# Fitting a helical minibinder to an OB-fold protein

A binder for this site has to cover oily side chains while accommodating the charged ones around them. The target, a Zn-ribbon domain-containing OB-fold protein from *Nocardioides immobilis*, offers strands bearing leucine, valine and aromatic residues, bordered by loops that mix nonpolar groups with arginine and glutamate. Burying the former is generally favorable, whereas taking water from the latter has a cost unless a partner is supplied.

Target sequence: MERFPIVEVTAEPELEPYWSAAREGRLVLARCSVCGATPWMPRPFCSTHPRAVVEWIETGGRATIYSWTTVMKGEGVFKDSSPYVLAVVELEDGPRILTNVVTGDDEHLCIGQPVSAVFDHRAAGGSILRFITDDARTGTPLAGAQHGN

Starting binder, 72 residues: GREREERLREFFRREVKLFFAMVPGLPSFASNEEGARTLARLLKALFPREVRSEEDFEVLVDVIKELSREAQ

Here is the predicted structure of the unmutated complex.
């Protein structure tokens, strides 16, 4: 997370339920009350049923990697973030999401690997959704660790 | 046809614009041909009903490049 730059976002007022939840570390989706679609990106309407009420439902934020690319040369404000992962993840009981995946050092990724939602709260304008691997979440570097005393 | 292609352009512009706003670094990543095409391959996974042919894919690539330039 710290390797990524602090990026300003503009939270659209019509998406306040999404942004409010994100500020609390919660991932919510807009579900069409007529057909049950949960598009990503969230929006306050269903494109097929434009008059339908959308329901904002919370997810557990658990996903699996569907596909990814490793960006070896970041550009602009991302110059110092490379290598970093840009991925499509598939939410448990939800849509596919394009995101960054935070990985452990030298971690090898695979299709179907579990990841979970995390939020970067450093920007003033809104919290940024990313996903993290188990290795990165629990990783304390142990290589060259001094044991013993 | 052409009418479908115009509807696809509108759809892709709305969706890609939202992705550019919410996923940091996409305009920069997509600022060259290789990056734009890589992003299109990733986004294809999100639009299986809309991207059904190589022509549809090229429309998506074009929209990504256009929006990346606008984000400069």
């Amino acid at each position: 997370m710290e390797r990524f730059p602090i990026v300003e976002v503009t939270a659209e007022p019509e998406l306040e339920p999404y942004w409010s939840a994100a500020r609390e570390g919660r991932l919510v989706l807009a579900r069409c009350s007529v057909c049950g679609a949960t598009p990503w990106m969230p929006r306050p309407f269903c494109s097929t049923h434009p008059r339908a009420v959308v329901e904002w439902i919370e997810t557990g934020g658990r996903a699996t990697i569907y596909s990814w690319t490793t960006v070896m040369k970041g550009e602009g404000v991302f110059k110092d973030s490379s290598p970093y992962v840009l991925a499509v993840v598939e939410l448990e009981d939800g849509p596919r999401i394009l995101t960054n995946v935070v990985t452990g050092d030298d971690e090898h990724l695979c299709i179907g690997q579990p990841v979970s939602a995390v939020f970067d709260h450093r920007a003033a304008g809104g919290s940024i959704l990313r996903f993290i691997t188990d290795d990165a979440r629990t990783g304390t570097p142990l290589a060259g660790a001094q044991h013993g005393n | 046809g052409r009418e479908r292609e115009e509807r696809l352009r509108e759809f892709f512009r709305r969706e890609v614009k939202l992705f550019f706003a919410m996923v940091p670094g996409l305009p920069s990543f997509a600022s060259n041909e290789e990056g734009a095409r890589t992003l299109a391959r990733l986004l294809k996974a999100l639009f299986p009903r809309e991207v059904r042919s190589e022509e549809d894919f090229e429309v998506l690539v074009d929209v990504i490049k256009e929006l990346s330039r606008e984000a400069q």

Every structure and outcome here is a computed prediction, with no lab measurement behind it. Each mutant is built on the running best, initially the starting design. Target residues are called out as such, and all others belong to the binder.

## 1. E15Q

E15, in helix 1, forms a salt bridge with target R43. Swap in E15Q and the binder ends up weaker in the prediction. Glutamine only grazes the arginine, and L42 loses contact with target W68. Since the amide is nearly the size of the carboxylate, the missing charge is the likely cause. E15 stays.

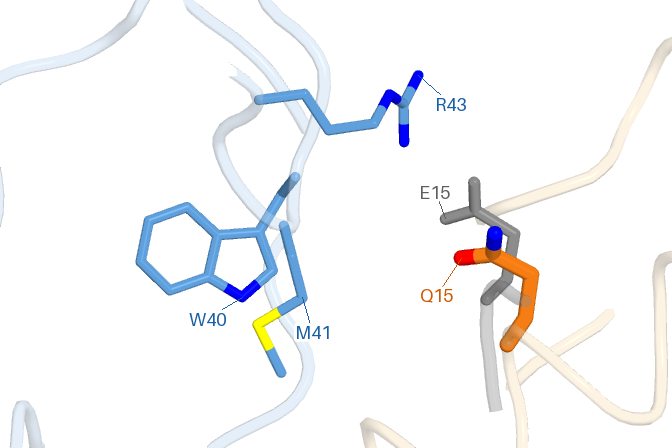
E15Q beside target W40, M41 and R43, with the old side chain in gray, the new one in orange and target residues in blue. Dashes in these pictures mark polar contacts in a single prediction; a bond that most other predictions lack is treated as absent in the text.

## 2. L26R

L26, in helix 2, lies against target L86 and L98. The binder with L26R is predicted to underperform the running best by a wide margin. Arginine leaves both leucines and merely brushes target F78 and Y84, while L42 trades target V88 and L98 for T69. A charged group probably cannot settle on this nonpolar patch, and the neighboring packing suffers too. Leucine is kept.

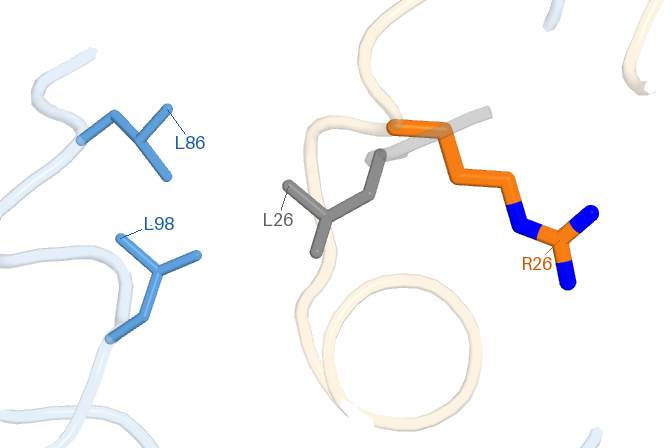
L26R with target L86 and L98.

## 3. S31D

S31, also in helix 2, makes only glancing contact with target E75. Against the running best, the S31D variant loses on predicted affinity. The aspartate puts a negative charge near that glutamate, and L26 slips off target L98. Repulsion between the carboxylates is the simplest explanation, and the change is dropped.

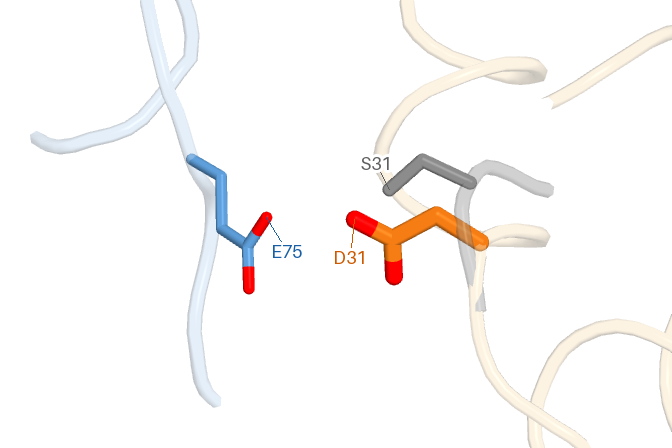
S31D next to target E75.

## 4. F19T

F19 extends from helix 1 onto target W40, M41 and L98. In the model, F19T seems to help binding, and it becomes the running best. Threonine retains only target M41, L26 loses target L98, and R14 comes near the like charge of target R43. These contacts do not explain the gain. The ring may crowd the interface, but that is conjecture.

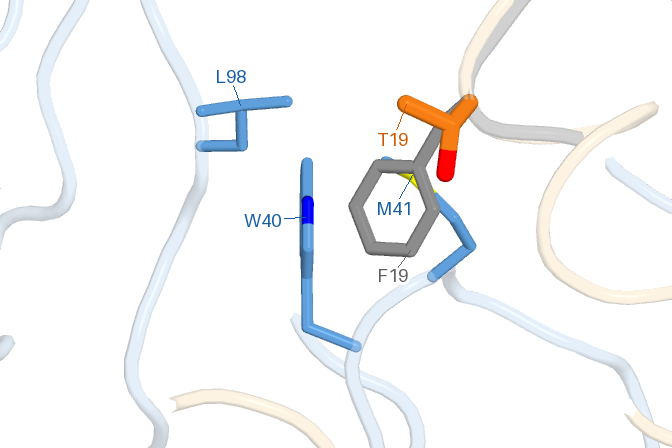
F19T with target W40, M41 and L98.

## 5. G35N

G35, in helix 3, has no consistent contact with the target. With G35N, the binder is expected to grip the target better, so the change joins F19T in the running best. The asparagine just reaches target E75, which is thin support for an interface effect. Replacing a flexible glycine might instead steady this part of the helix.

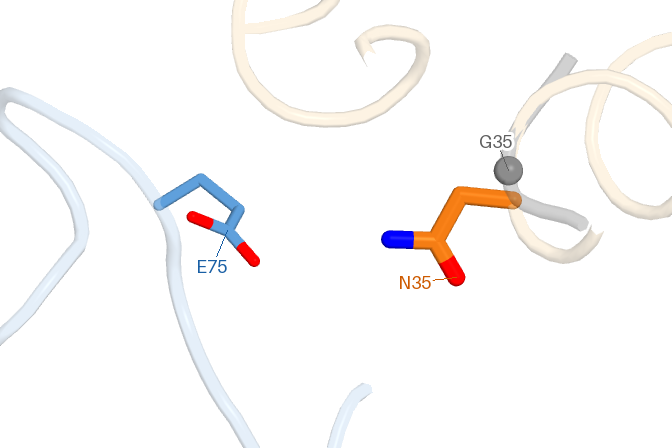
G35N near target E75.

## 6. R52Q

R52 sits in a binder loop and makes no lasting contact with the target. R52Q is computed to bring no real change from the running best. Glutamine finds no partner either, so this charge appears to matter little to the interface. R52 remains.

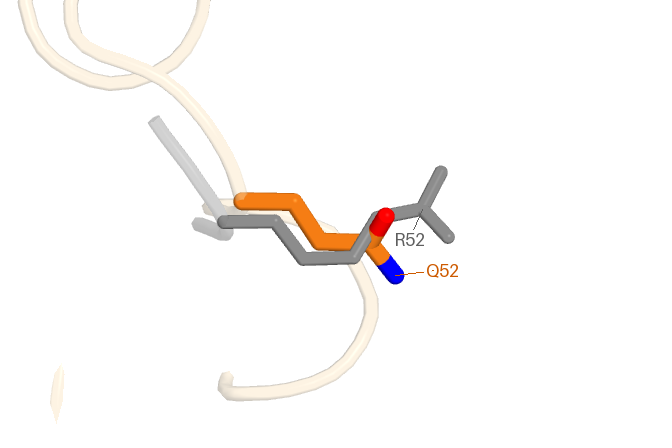
R52Q, with no target residue close enough to be drawn.

## 7. A21G

A21, in helix 1, lightly touches target V9. Swap in A21G and the design is predicted to bind much like the running best. Glycine keeps the same faint contact, suggesting that the methyl group contributes little. The change is not carried forward.

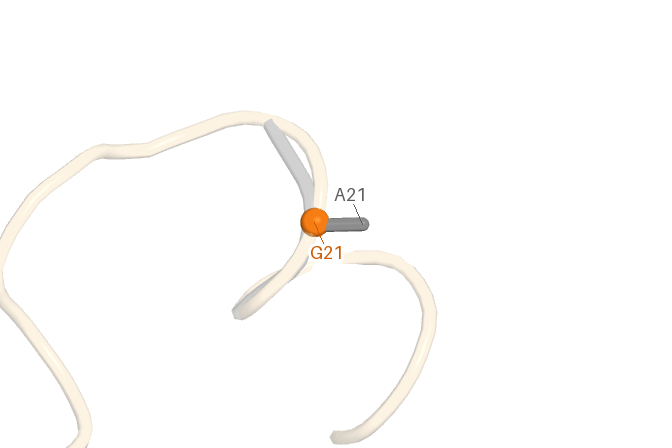
A21G, with no target residue near enough to appear.

## 8. F29L

F29, in helix 2, rests on target V71 and L86. The binder with F29L underperforms the running best in the prediction. Leucine holds on to target V71 but lets go of L86. Being hydrophobic is apparently not enough here, and the ring's reach is probably what spans the two residues. F29 stays.

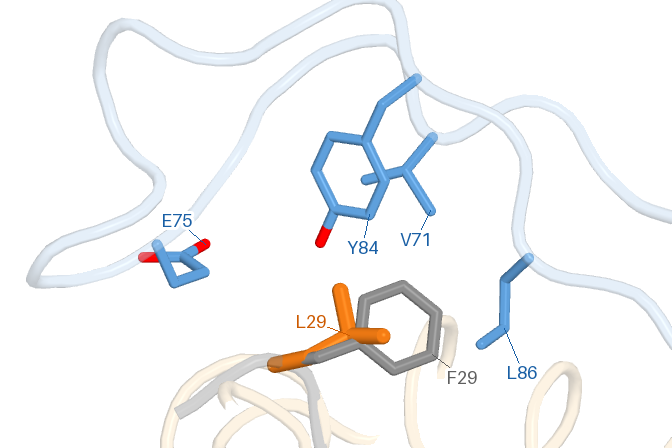
F29L among target V71, E75, Y84 and L86.

## 9. E10P, L18E and L46V

In helix 1, E10 has no steady target contact and L18 leans on target M41. L46, in helix 3, meets target V88 and R96. Against the running best, the triple variant ties on predicted affinity and is set aside.

P10 stays clear of the target, E18 keeps target M41 and adds a salt bridge to R43, and V46 keeps target V88 but loses R96. The new bridge might be offset by the lost packing or by proline's cost to a helix, but these effects cannot be separated.

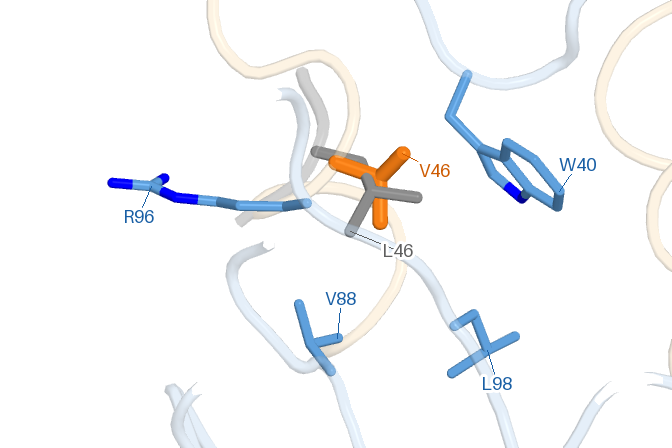
L46V, one of the three changes, with target W40, V88, R96 and L98.

## 10. E15G

E15 still supplies its salt bridge to target R43 in the running best. E15G seems to hurt modelled binding and is discarded. Glycine cannot make the bridge and only skims target M41. It may also loosen the helix, but the loss shared with glutamine points to the carboxylate.

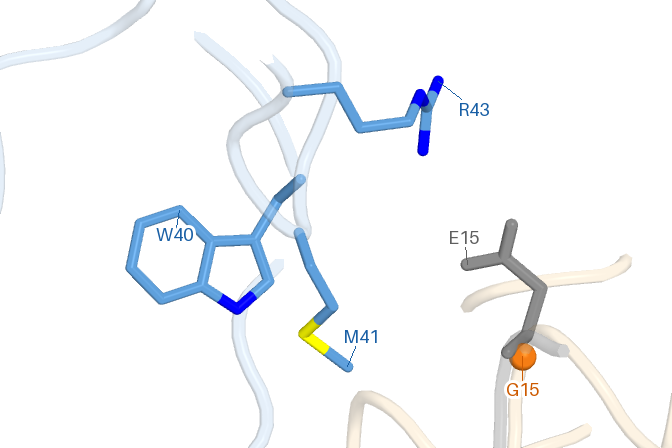
E15G beside target W40, M41 and R43.

## 11. L18D, L46V and S68A

L18 contacts target M41, L46 contacts target V88 and R96, and S68, in helix 4, has no regular partner on the target. With L18D, L46V and S68A, the binder is predicted to grip the target better. All three enter the running best.

D18 bridges to target R43 and nestles against E12, L15 and M41, despite sharing the charge of target E12. V46 now touches target W40 as well as V88 and R96, while A68 stays out of the interface. Nearby, R14 packs against target R43, and E15 gains both packing and a backbone hydrogen bond with target M41. T19, M22 and S28 lose target M41, P42 and E75, respectively.

A better-seated helix 1, with two carboxylates on the arginine, is a plausible reason. Still, no single change can take the credit, and L46V was also part of the tie in mutant 9.

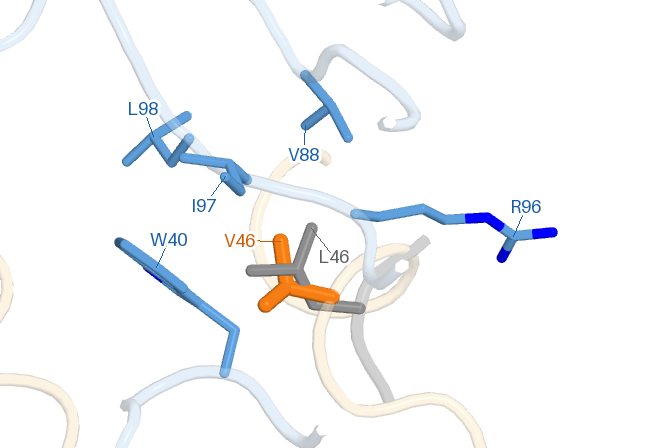
L46V, from this set of three, with target W40, V88, R96, I97 and L98.

## 12. L39I

L39, in helix 3, sits just within reach of target L86 and L98. L39I registers as no change from the running best in predicted binding. Isoleucine touches the same pair just as lightly. S28 gains packing and a backbone hydrogen bond with target E75, while L42 loses target W68. This marginal position seems to accept either isomer, and leucine is retained.

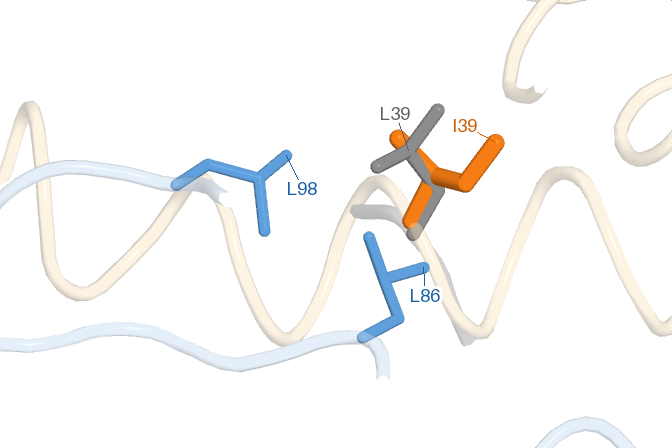
L39I with target L86 and L98.

## 13. D18M

D18 pairs with target R43 and lies against target E12, L15 and M41. Swap in D18M and the modelled binder ends up weaker. Methionine keeps target L15 and M41 but has no salt bridge. T19 and M22 regain target M41 and P42, while R14 and E15 lose their packing on target R43 and M41.

This partly reverses the rearrangement in mutant 11, suggesting that aspartate helps position the helix and is worth its proximity to target E12. D18 stays.

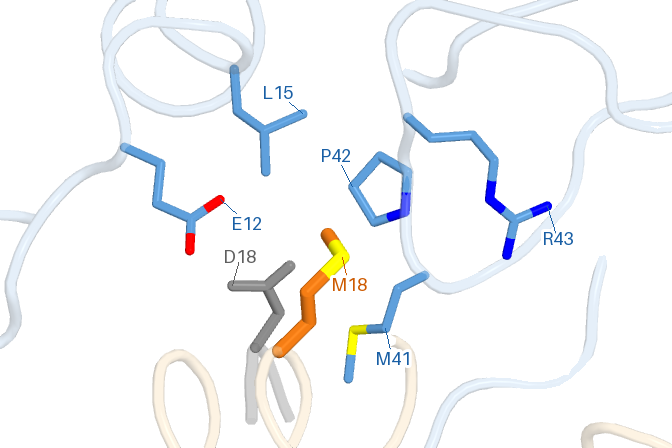
D18M among target E12, L15, M41, P42 and R43.

## 14. N32V

N32, in the loop after helix 2, hydrogen-bonds to target E75 in the starting design but has no stable contact in the running best. The binder with N32V matches the running best in the prediction. V32 and S28 both come to rest on target E75. Packing against a charged loop residue may simply be worth little, and the change is not adopted.

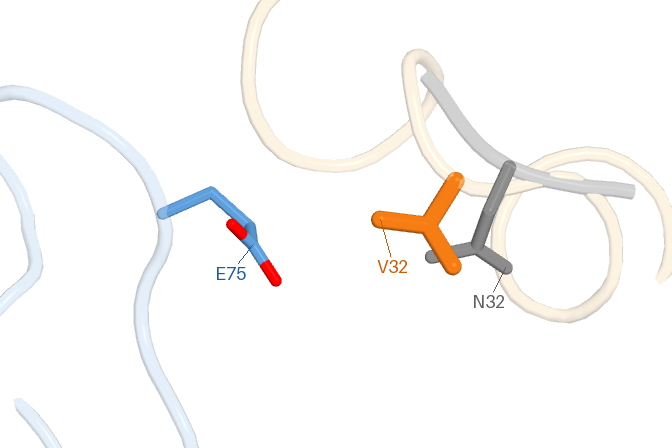
N32V next to target E75.

## 15. E15W, A21I and A45E

E15 bridges to target R43, packs against target M41 and hydrogen-bonds to that methionine's backbone. A21 grazes target V9, T10, W19 and I128. A45, in helix 3, touches target Y66 and makes a backbone hydrogen bond with target R96. Against the running best, this variant loses heavily on predicted affinity and is dropped.

W15 has no steady target contact, and R14 and D18 lose their packing on target R43 and L15. I21 does reach target W19, and E45 adds a hydrogen bond to target Y66 while keeping alanine's contacts. Given the earlier mutants, removing E15 is the leading suspect, although the other two changes are not tested alone.

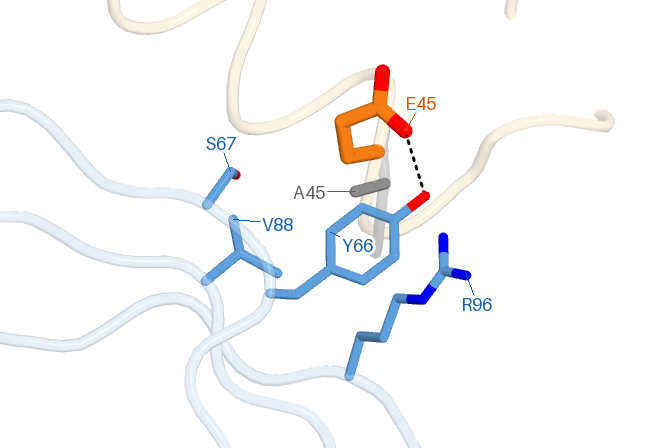
A45E, one of the three changes, with target Y66, S67, V88 and R96.

## 16. E15Y

Here E15, with its links to target M41 and R43, is the only residue changed. E15Y seems to hurt predicted binding severely and is not kept. Tyrosine makes only fleeting contact with target W40 and M41. D18 loses target L15, and V46 loses target W40 and R96. As with every replacement at this position, the salt bridge is gone, and the bulky ring probably disturbs the surrounding fit as well.

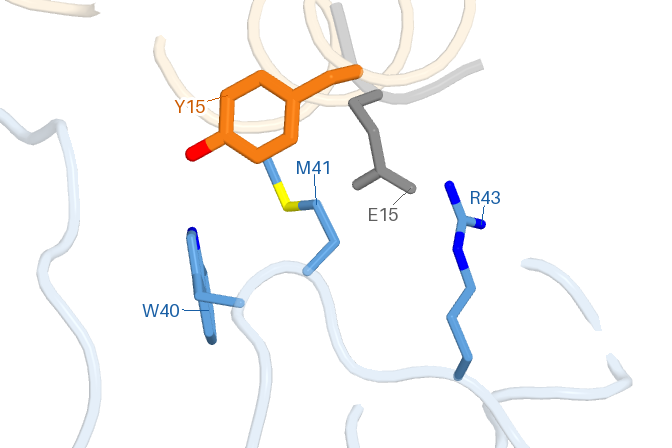
E15Y beside target W40, M41 and R43.

## 17. D18W

D18 sets its short side chain among target E12, L15 and M41 while bridging to R43. With D18W, the binder is expected to grip the target far worse. The indole lies on target L15, M41 and R43, but the bridge disappears, R14 moves off target R43, and E15 loses its hydrogen bond to target M41. As with methionine, nonpolar surface seems a poor substitute for the carboxylate, and the extra bulk may deepen the loss. Aspartate remains.

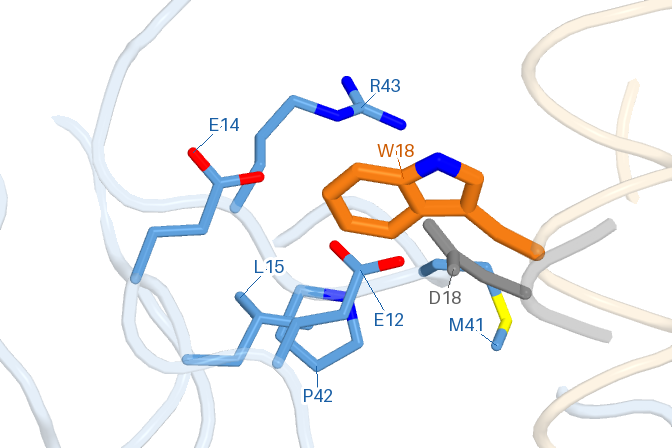
D18W among target E12, E14, L15, M41, P42 and R43.

## 18. R14I, G25R and L42I

R14, in helix 1, lies against target R43 despite their like charges. G25, in a loop, skims target F78, and L42, in helix 3, is bedded on target S67, W68, L86, V88 and L98. The combination is computed to be a large regression from the running best and is discarded.

I14 hardly reaches target R43, R25 settles on target Y84, and I42 retains only target L98. E15 also loses its hold on target M41, and D18 on target L15. Isoleucine branches closer to the backbone than leucine and may fit the strand surface badly, but losing the loop glycine or R14 could also be responsible.

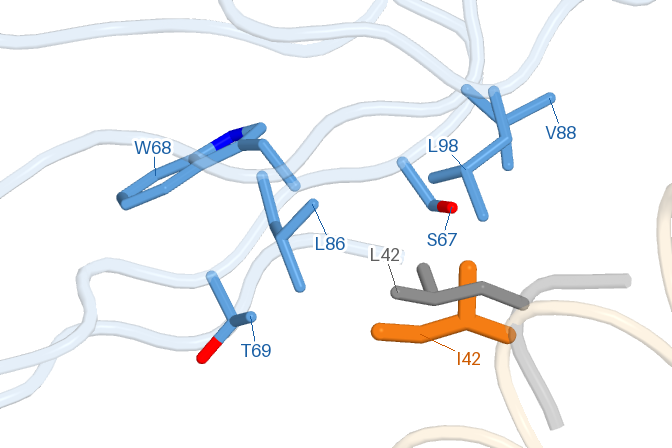
L42I, from this set of three, with target S67, W68, T69, L86, V88 and L98.

## 19. A45G

A45 touches target Y66 and makes a backbone hydrogen bond with target R96. Swap in A45G and predicted binding stays about level with the running best. The hydrogen bond survives, while the contact with target Y66 goes and V46 loses target W40. The methyl group appears dispensable, but removing it brings no gain, so A45 stays.

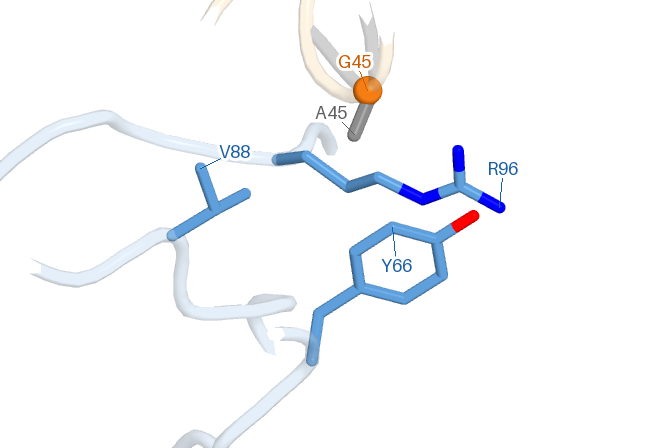
A45G with target Y66, V88 and R96.

## The resulting design

The overall best is mutant 11, which carries L18D, F19T, G35N, L46V and S68A. It is predicted to bind far better than the starting design, and its interface is modelled with confidence.

Final sequence: GREREERLREFFRREVKDTFAMVPGLPSFASNEENARTLARLLKAVFPREVRSEEDFEVLVDVIKELAREAQ

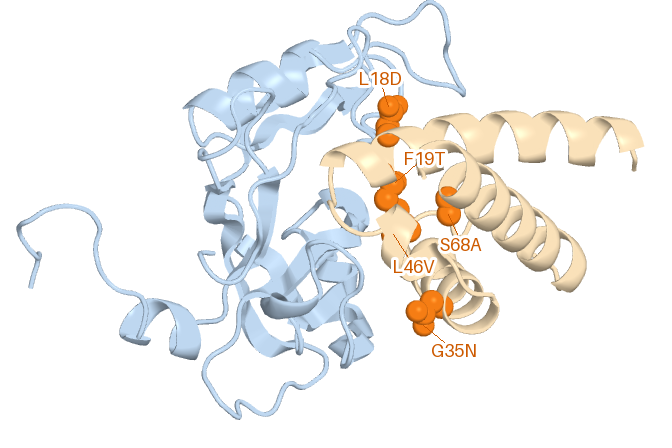
The whole final complex, with the target in pale blue, the binder in pale orange and side chains that differ from the start as orange spheres.

## What this target wants from a binder

The predictions favor acidic side chains on helix 1 facing target R43: glutamate at 15 and aspartate at 18. Neutral and aromatic replacements for these residues all weaken modelled binding. At 19, threonine is preferred to phenylalanine, and at 35, asparagine to glycine, although the contacts explain neither preference.

Over the strands, the predictions favor nonpolar residues of the right shape: leucine at 26 on target L86, and phenylalanine at 29 spanning target V71 and L86. L42 is broadly packed and looks worth preserving, with L43 and V46 beside it, though none of these is tested alone. M22, on target Y18, W19, W40 and M41, and P24, on target V7, F78 and I128, also carry the modelled interface but are never varied.

Positions 21, 32, 39, 45 and 52 tolerate the single changes tried. The predictions argue against arginine at 26, an acid at 31 beside target E75, a smaller side chain at 29, and above all trading either carboxylate at target R43 for a bulky ring.